Client: Which surface does this nanobody cover on its target, a putative tRNA (cytidine(34)-2'-O)-methyltransferase from Verrucomicrobiae?

Target: MDYISALRFSEVRVSWGVFHVVLIEPEIPPNTGNIGRLCLATGARLHLVGPLGFSLDDRAVKRAGLDYWADVDVREWDSLADLQSTAGEEARFFFLTTKTDRAYWSAEFCDGDYLVFGPETRGLPESLLAAHADHCLTIPQFSEKIRSLNLATAVGIVLYEAVRQQS

Starting nanobody: QVQLVESGGGLVQAGGSLRLSCAASGFTVSNYLMHWYRQAPGKEREWVAAIRGDDDITHYADSVKGRFTISRDNAKNTVYLQMNSLKPEDTAVYYCNVKIPSKDITAEHYWGQGTQVTVSA

Structure prediction before any mutation:
Amino acid sequence: MDYISALRFSEVRVSWGVFHVVLIEPEIPPNTGNIGRLCLATGARLHLVGPLGFSLDDRAVKRAGLDYWADVDVREWDSLADLQSTAGEEARFFFLTTKTDRAYWSAEFCDGDYLVFGPETRGLPESLLAAHADHCLTIPQFSEKIRSLNLATAVGIVLYEAVRQQS
Amino acid sequence: QVQLVESGGGLVQAGGSLRLSCAASGFTVSNYLMHWYRQAPGKEREWVAAIRGDDDITHYADSVKGRFTISRDNAKNTVYLQMNSLKPEDTAVYYCNVKIPSKDITAEHYWGQGTQVTVSA
């Protein structure tokens, strides 16, 4: 195998399924940039539901996305309801929250699933979680000293489990 | 009822070609990630190829890349595996597979009964 040919075809295997990462009102530019890179690496589509706490032209977003940010498949939405309407009635939305006992690995993720994450400082609204209680998932935490994981870390954990399940 | 029926297997000489079909009913193949797997006697089931519903992006195991082509005919609700330059090590039962999401957090896994491919030296 020719090394240069491998680089042209990419040595990184992209996930066979396409997942959707949804950030509700993201607040911290480096997190969104890092999540954009995760989405590009996995073939996932990034959905940003406004209002955003920053401009997508922010230098910190582009710095975190490095050379890859321009290639990220990003969609912007005024509301989650607009995204849900466009996705259609058969689309599944999983809501990541610390306010459930259902571990993320108990879900059987499928191609086209939506993984929804809240703002860094507030998480998802309780009314949204109540309306979707049987699709709320948590990343179990084993220390009482931590309130929550960094957003980009949380996305990485759940997205790559969804990817792992597709093989 | 969801059902997958494979056909098109047979005996072929090395270097030959076969086209397998996976006729689906109970769901629309273009809405889901469809897979081919194979299992040789005494071996674990091994992934071969996949075709993604939304954009027809295809993926292949390294062992078949460049020789096999997965495709789909939406009008016939059928997925195909065109197998060229066949080798004796391609001998296996070939299975079509789909994972269909449930309304809860789970999924339903469907397999066909398989079609035998035998490649003689």

Consultant: A patch made largely of loops. Nothing here has been made or assayed; structures and outcomes alike are predictions. Numbering runs sequentially along each chain. The binder's CDR3 loop lies along target Arg92, His135 and Glu108 to Cys110, while CDR1 and CDR2 meet target Trp16 and Asp111. This design is our reference until a mutant beats it.

Client: Could p.Arg52Ala + p.Ile100Val + p.Ser102Arg boost predicted binding?

Consultant: No, it likely reduces binding. Binder Arg52 gives up a salt bridge to target Asp111 and contact with target Val18, and alanine only grazes target Trp16. That probably explains the loss, since the other substitutions leave their contacts unchanged.

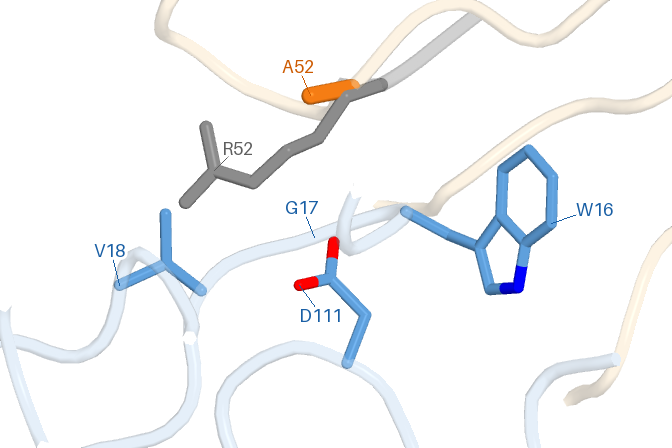
p.Arg52Ala near target Trp16, Val18 and Asp111, with the old side chain gray, the new orange and the target blue. The close-ups each come from a single predicted structure, whose polar contacts are dashed; the discussion ignores those that don't recur across predictions.

Client: Quick check on p.Pro101Ile + p.Ile105Val + p.Ala107Thr: gain, loss, or wash?

Consultant: A large predicted loss, with no reliable placement on the target. In the reference, binder Pro101 rests against target Arg92 and Cys110, and binder Ile105 nestles among target Phe94, Arg102, Ala107 and His135. Loosening the loop while shortening that hydrophobic anchor may undo the fit.

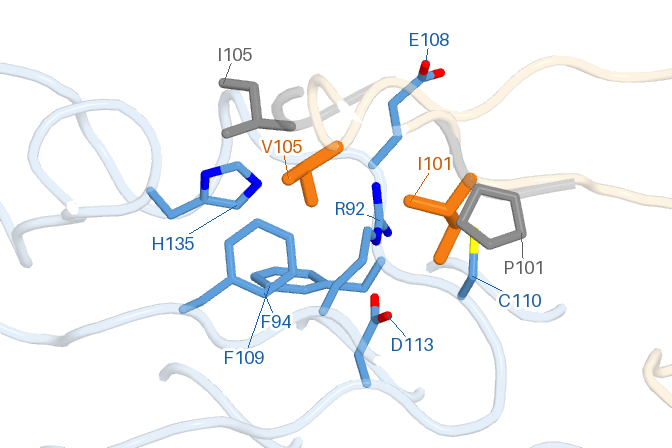
p.Ile105Val and p.Pro101Ile laid onto the reference pose, near target Arg92, Phe94 and Cys110.

Client: Can you tell me whether p.Asp104Leu + p.Thr106Ile + p.Ala107Ser improves or worsens modelled binding?

Consultant: Worsens it greatly, and the predicted pose is uncertain. The original residues make backbone hydrogen bonds to target Arg92, His135 and Glu108. New side chains could in principle preserve those, so the contacts offer no clear explanation.

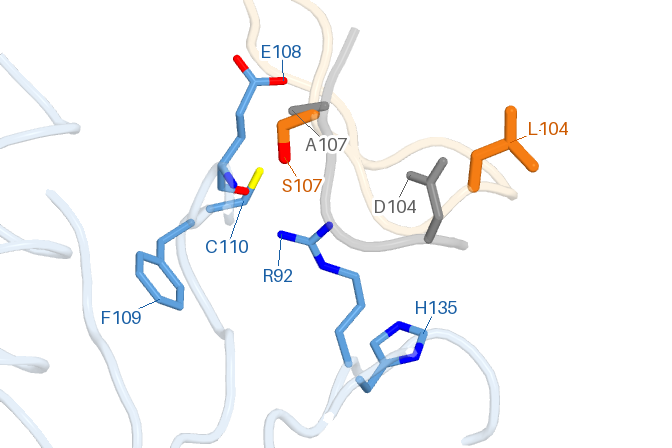
p.Ala107Ser and p.Asp104Leu laid onto the reference pose, near target Arg92, Glu108 and His135.

Client: Could p.Lys99Glu + p.Ser102Lys + p.Asp104Glu raise the expected affinity?

Consultant: No, it likely falls sharply, and no dependable pose emerges. In the reference, binder Lys99 hydrogen-bonds to the backbone of target Phe109. Glutamate cannot donate that bond, which is one possible cause.

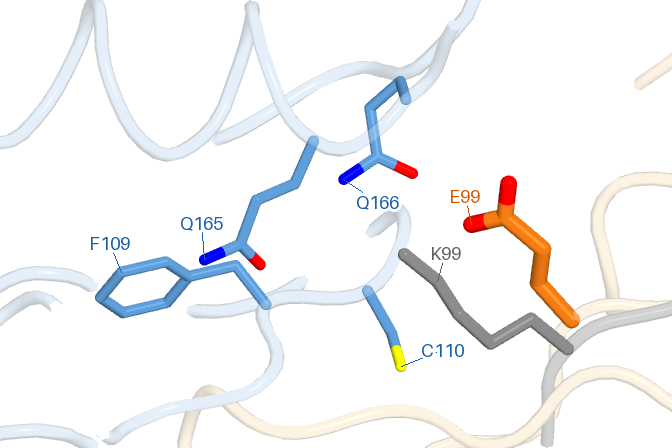
p.Lys99Glu laid onto the reference pose, near target Phe109 and Cys110.

Client: And p.Pro101Phe + p.Ala107Lys + p.His109Arg: gain, loss, or wash?

Consultant: A large predicted loss, leaving the new contacts unknown. Binder Ala107 and His109 originally hydrogen-bond to target Glu108. Positive charges might seem to suit that acid, but their bulk, or the missing proline, may disrupt the loop.

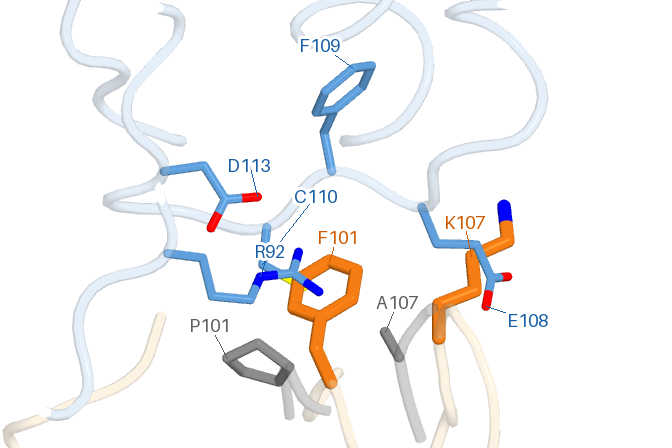
p.Pro101Phe and p.Ala107Lys laid onto the reference pose, near target Arg92, Glu108 and Cys110.

Client: Does p.Leu33Gly + p.Arg52Gly + p.Ser102Gly improve or worsen things?

Consultant: It worsens predicted binding greatly, with no trustworthy pose. Glycines remove the side chains that meet target Trp16, Val18 and Asp111, and probably make all three binder loops floppier.

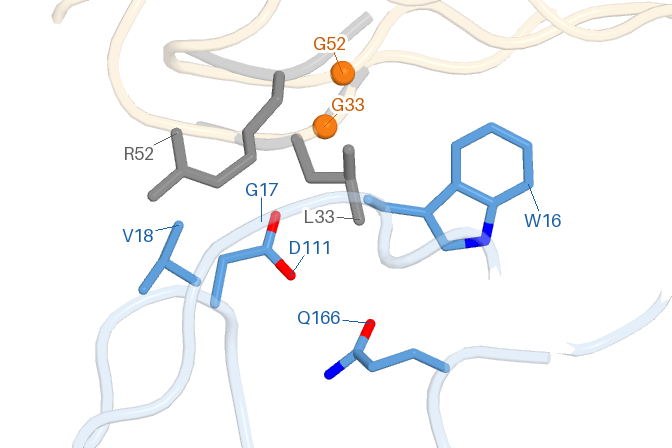
p.Leu33Gly and p.Arg52Gly near target Trp16, Val18 and Asp111.

Client: Could p.Pro101Tyr + p.Ser102Asn + p.Ile105Met strengthen computed binding?

Consultant: No, it likely weakens it greatly, and the binder's position is unresolved. Tyrosine may be too large for the proline's place beside target Arg92, and flexible methionine may fit target Phe94 less well than branched isoleucine.

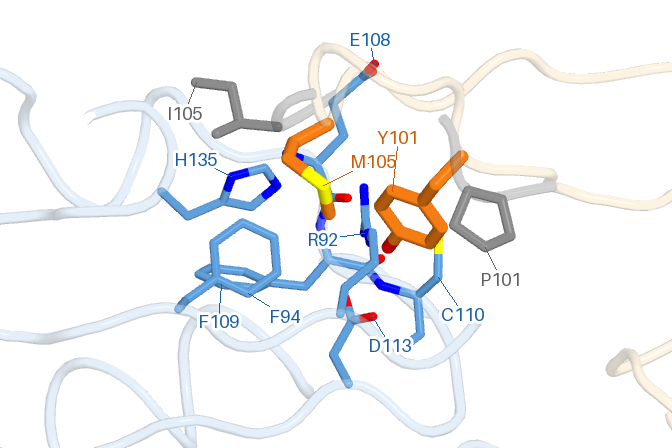
p.Ile105Met and p.Pro101Tyr laid onto the reference pose, near target Arg92, Phe94 and His135.

Client: Gain, loss, or wash for p.Pro101Gly + p.Asp104Asn + p.Thr106Val?

Consultant: A large predicted loss, again without a settled pose. All three original residues touch target Arg92. Trading rigid proline for glycine may unsettle the backbone that presents their hydrogen bonds, though no substitution is isolated.

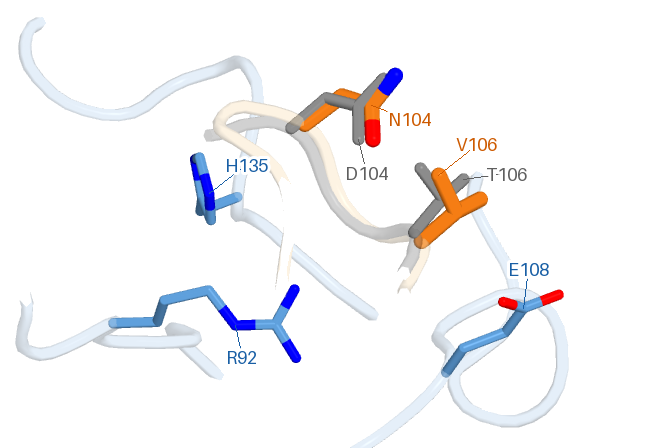
p.Asp104Asn and p.Thr106Val near target Arg92, Glu108 and His135.

Client: Can you tell me whether p.Leu33Arg + p.Gly53Ser + p.Asp104Gly helps or hurts?

Consultant: It improves predicted binding, and this mutant becomes the reference. Where binder Leu33 leans on target Trp16 and Asp111, arginine forms a salt bridge with that aspartate and reaches target Gln166. Binder Ser53 adds a hydrogen bond to the same acid, so satisfying it plausibly drives the gain. Binder Gly104 keeps the backbone bonds, while the pose shifts and binder His59 leaves target Trp16.

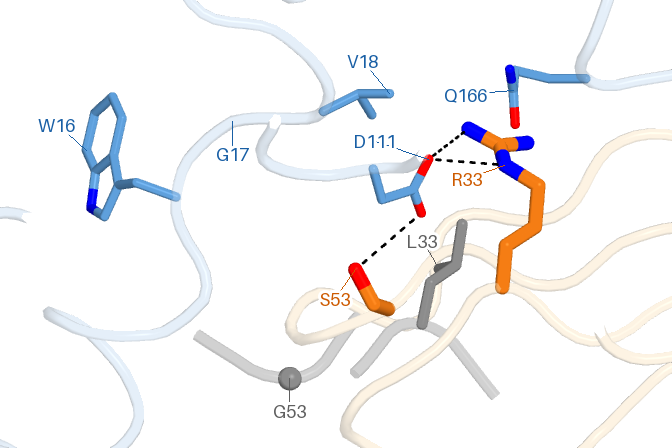
p.Leu33Arg and p.Gly53Ser near target Trp16, Asp111 and Gln166.

Client: Could p.Arg33Ile + p.Ser102Thr + p.Gly104Asp boost predicted affinity?

Consultant: No, it likely drops steeply. Binder Ile33 still touches target Asp111 but cannot pair with its charge, the probable cause. Binder positions 102 and 104 keep their backbone bonds. The pose shifts, returning binder His59 to target Trp16.

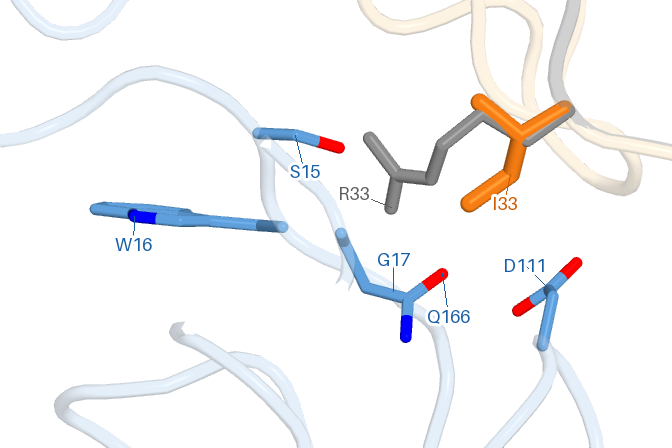
p.Arg33Ile near target Asp111 and Gln166, with the old binder laid onto the new pose.

Client: Quick check on p.Arg52Ser + p.Asp54Glu + p.Ser102Thr: gain, loss, or wash?

Consultant: A predicted gain, so all three join the reference. Binder position 52 now only brushes target Val18 and Asp111, position 54 lets go of target Ser15, and position 102 keeps its backbone bond. Binder Ser53 settles against target Asp111, perhaps helped by a smaller neighbour, but the contacts explain this gain only partly.

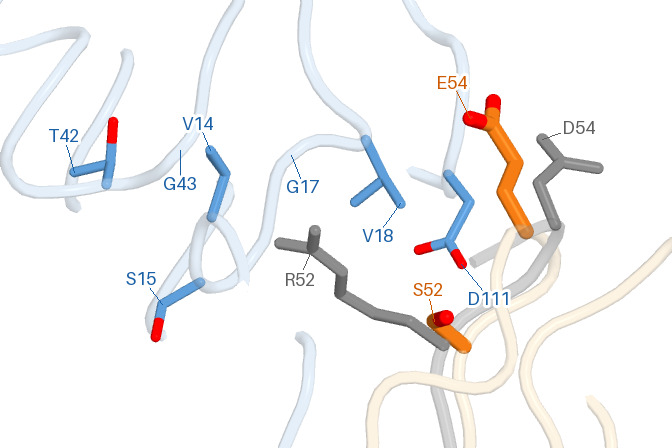
p.Arg52Ser and p.Asp54Glu near target Ser15, Val18 and Asp111.

Client: Does p.Asp55Leu + p.Pro101Ala + p.Lys103Pro improve or worsen the design?

Consultant: It worsens expected binding. Binder Leu55 gains only a glancing touch on target Arg13 and Ser15, and the other positions keep their contacts. Relocating the proline may strain CDR3, but the contacts show no cause.

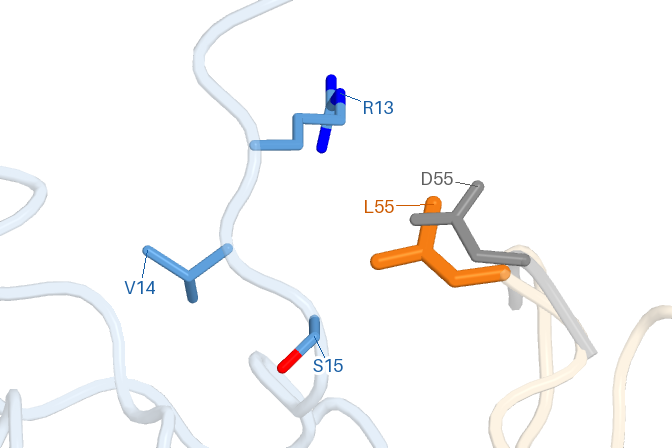
p.Asp55Leu near target Arg13, Val14 and Ser15.

Client: Could p.Ile57Tyr + p.His59Tyr + p.Pro101Val tighten modelled binding?

Consultant: No, it likely becomes much weaker. The tyrosines spread over target Arg13 to Ser15, replacing the contact that binder His59 has with target Trp16 in this reference. Binder Val101 keeps the proline's partners. However, binder Arg33 loses target Gln166 and binder Ser53 loses its backbone bond to target Asp111, suggesting a poor trade.

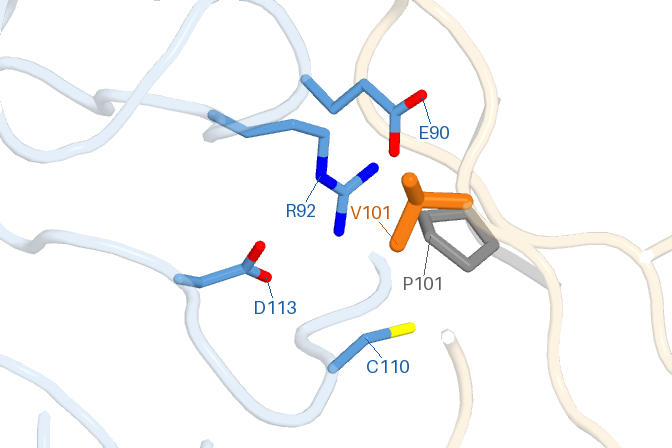
p.Pro101Val near target Arg92 and Cys110.

Client: Is p.Ile57Phe + p.His59Val + p.Ile105Arg a gain, loss, or wash?

Consultant: A predicted loss. Binder Phe57 and Val59 both contact target Trp16. Binder Arg105 gains a hydrogen bond to the backbone of target Asp134, but loses target Ser106 and His135 and puts positive charge beside target Arg102. Repulsion may outweigh the new bond.

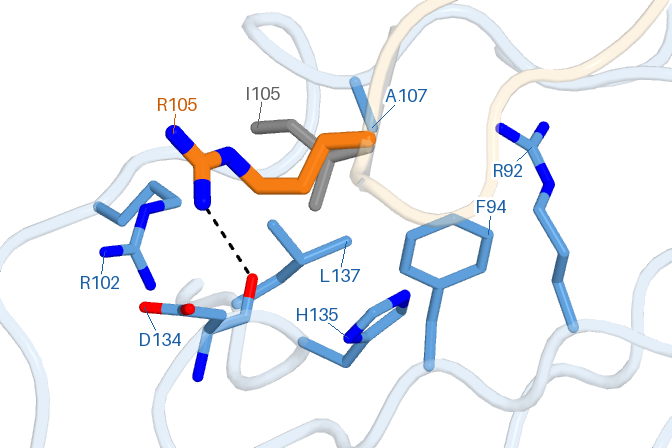
p.Ile105Arg near target Phe94, Arg102, Asp134 and His135.

Client: Can you tell me whether p.Glu54Met + p.Gly104Arg + p.Thr106Asp improves or worsens predicted binding?

Consultant: Neither; it looks neutral, so the reference stays. Binder position 54 still has no lasting contact. Binder positions 104 and 106 hold target Arg92 through their backbones, which may explain the tolerance, although the former loses its bond to target His135.

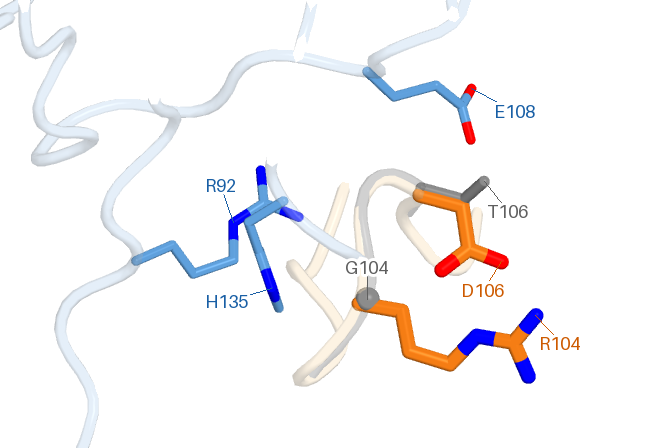
p.Gly104Arg and p.Thr106Asp near target Arg92, Glu108 and His135.

Client: Could p.Arg33Tyr + p.Ser52Gly + p.His59Arg boost computed affinity?

Consultant: No, it likely falls a long way. Binder Tyr33 meets target Val18 and Asp111 without a salt bridge, binder Gly52 loses touch, and binder Arg59 retains target Trp16. The pose shifts, and binder Ser53 loses its backbone bond and close fit with target Asp111, again pointing to that acid.

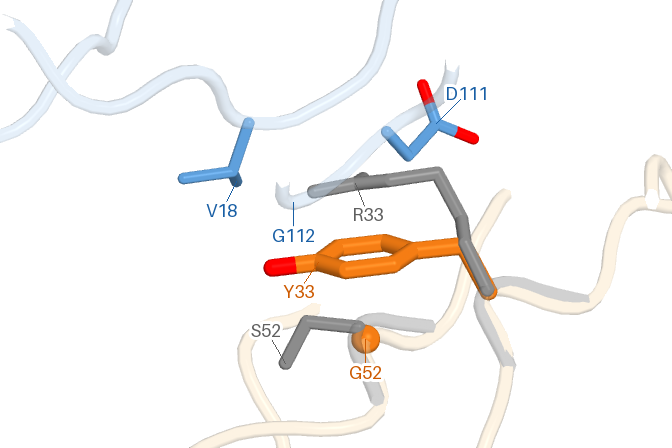
p.Arg33Tyr and p.Ser52Gly near target Val18 and Asp111, with the old binder laid onto the new pose.

Client: Which design comes out best?

Consultant: The one carrying p.Leu33Arg + p.Arg52Ser + p.Gly53Ser + p.Asp54Glu + p.Ser102Thr + p.Asp104Gly. It is predicted to bind far better than the start, with a confidently modelled interface.

Its sequence: QVQLVESGGGLVQAGGSLRLSCAASGFTVSNYRMHWYRQAPGKEREWVAAISSEDDITHYADSVKGRFTISRDNAKNTVYLQMNSLKPEDTAVYYCNVKIPTKGITAEHYWGQGTQVTVSA

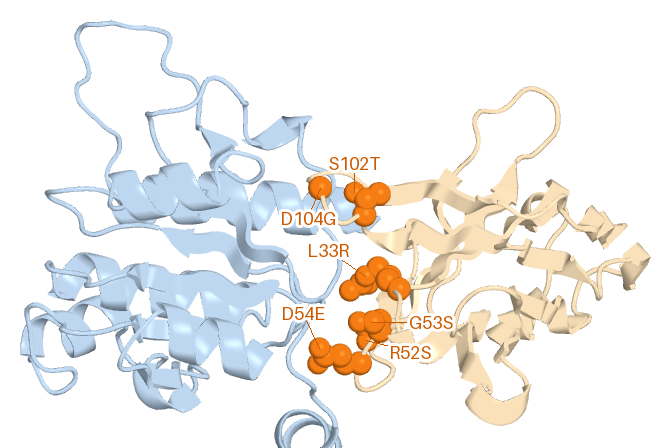
The final complex, with the target pale blue, the binder pale orange and side chains changed from the start as orange spheres.

Client: What does this target want from a binder?

Consultant: The predictions favor surrounding target Asp111 with a positive charge and a small hydrogen-bond donor, here binder Arg33 and Ser53. In CDR3 they favor Lys99 as a donor to the target backbone, rigid Pro101, and hydrophobic Ile105 against target Phe94. Binder positions 102 to 107 bond through their backbones, so loop shape probably matters there. Binder His59 covers target Trp16, and binder His109 bonds to target Glu108.

On the binder, avoid an uncharged residue at 33, an acid at 99, a positive charge at 105, paired tyrosines at 57 and 59, and replacing Pro101. Every mutant combines substitutions, so each of these preferences is an inference.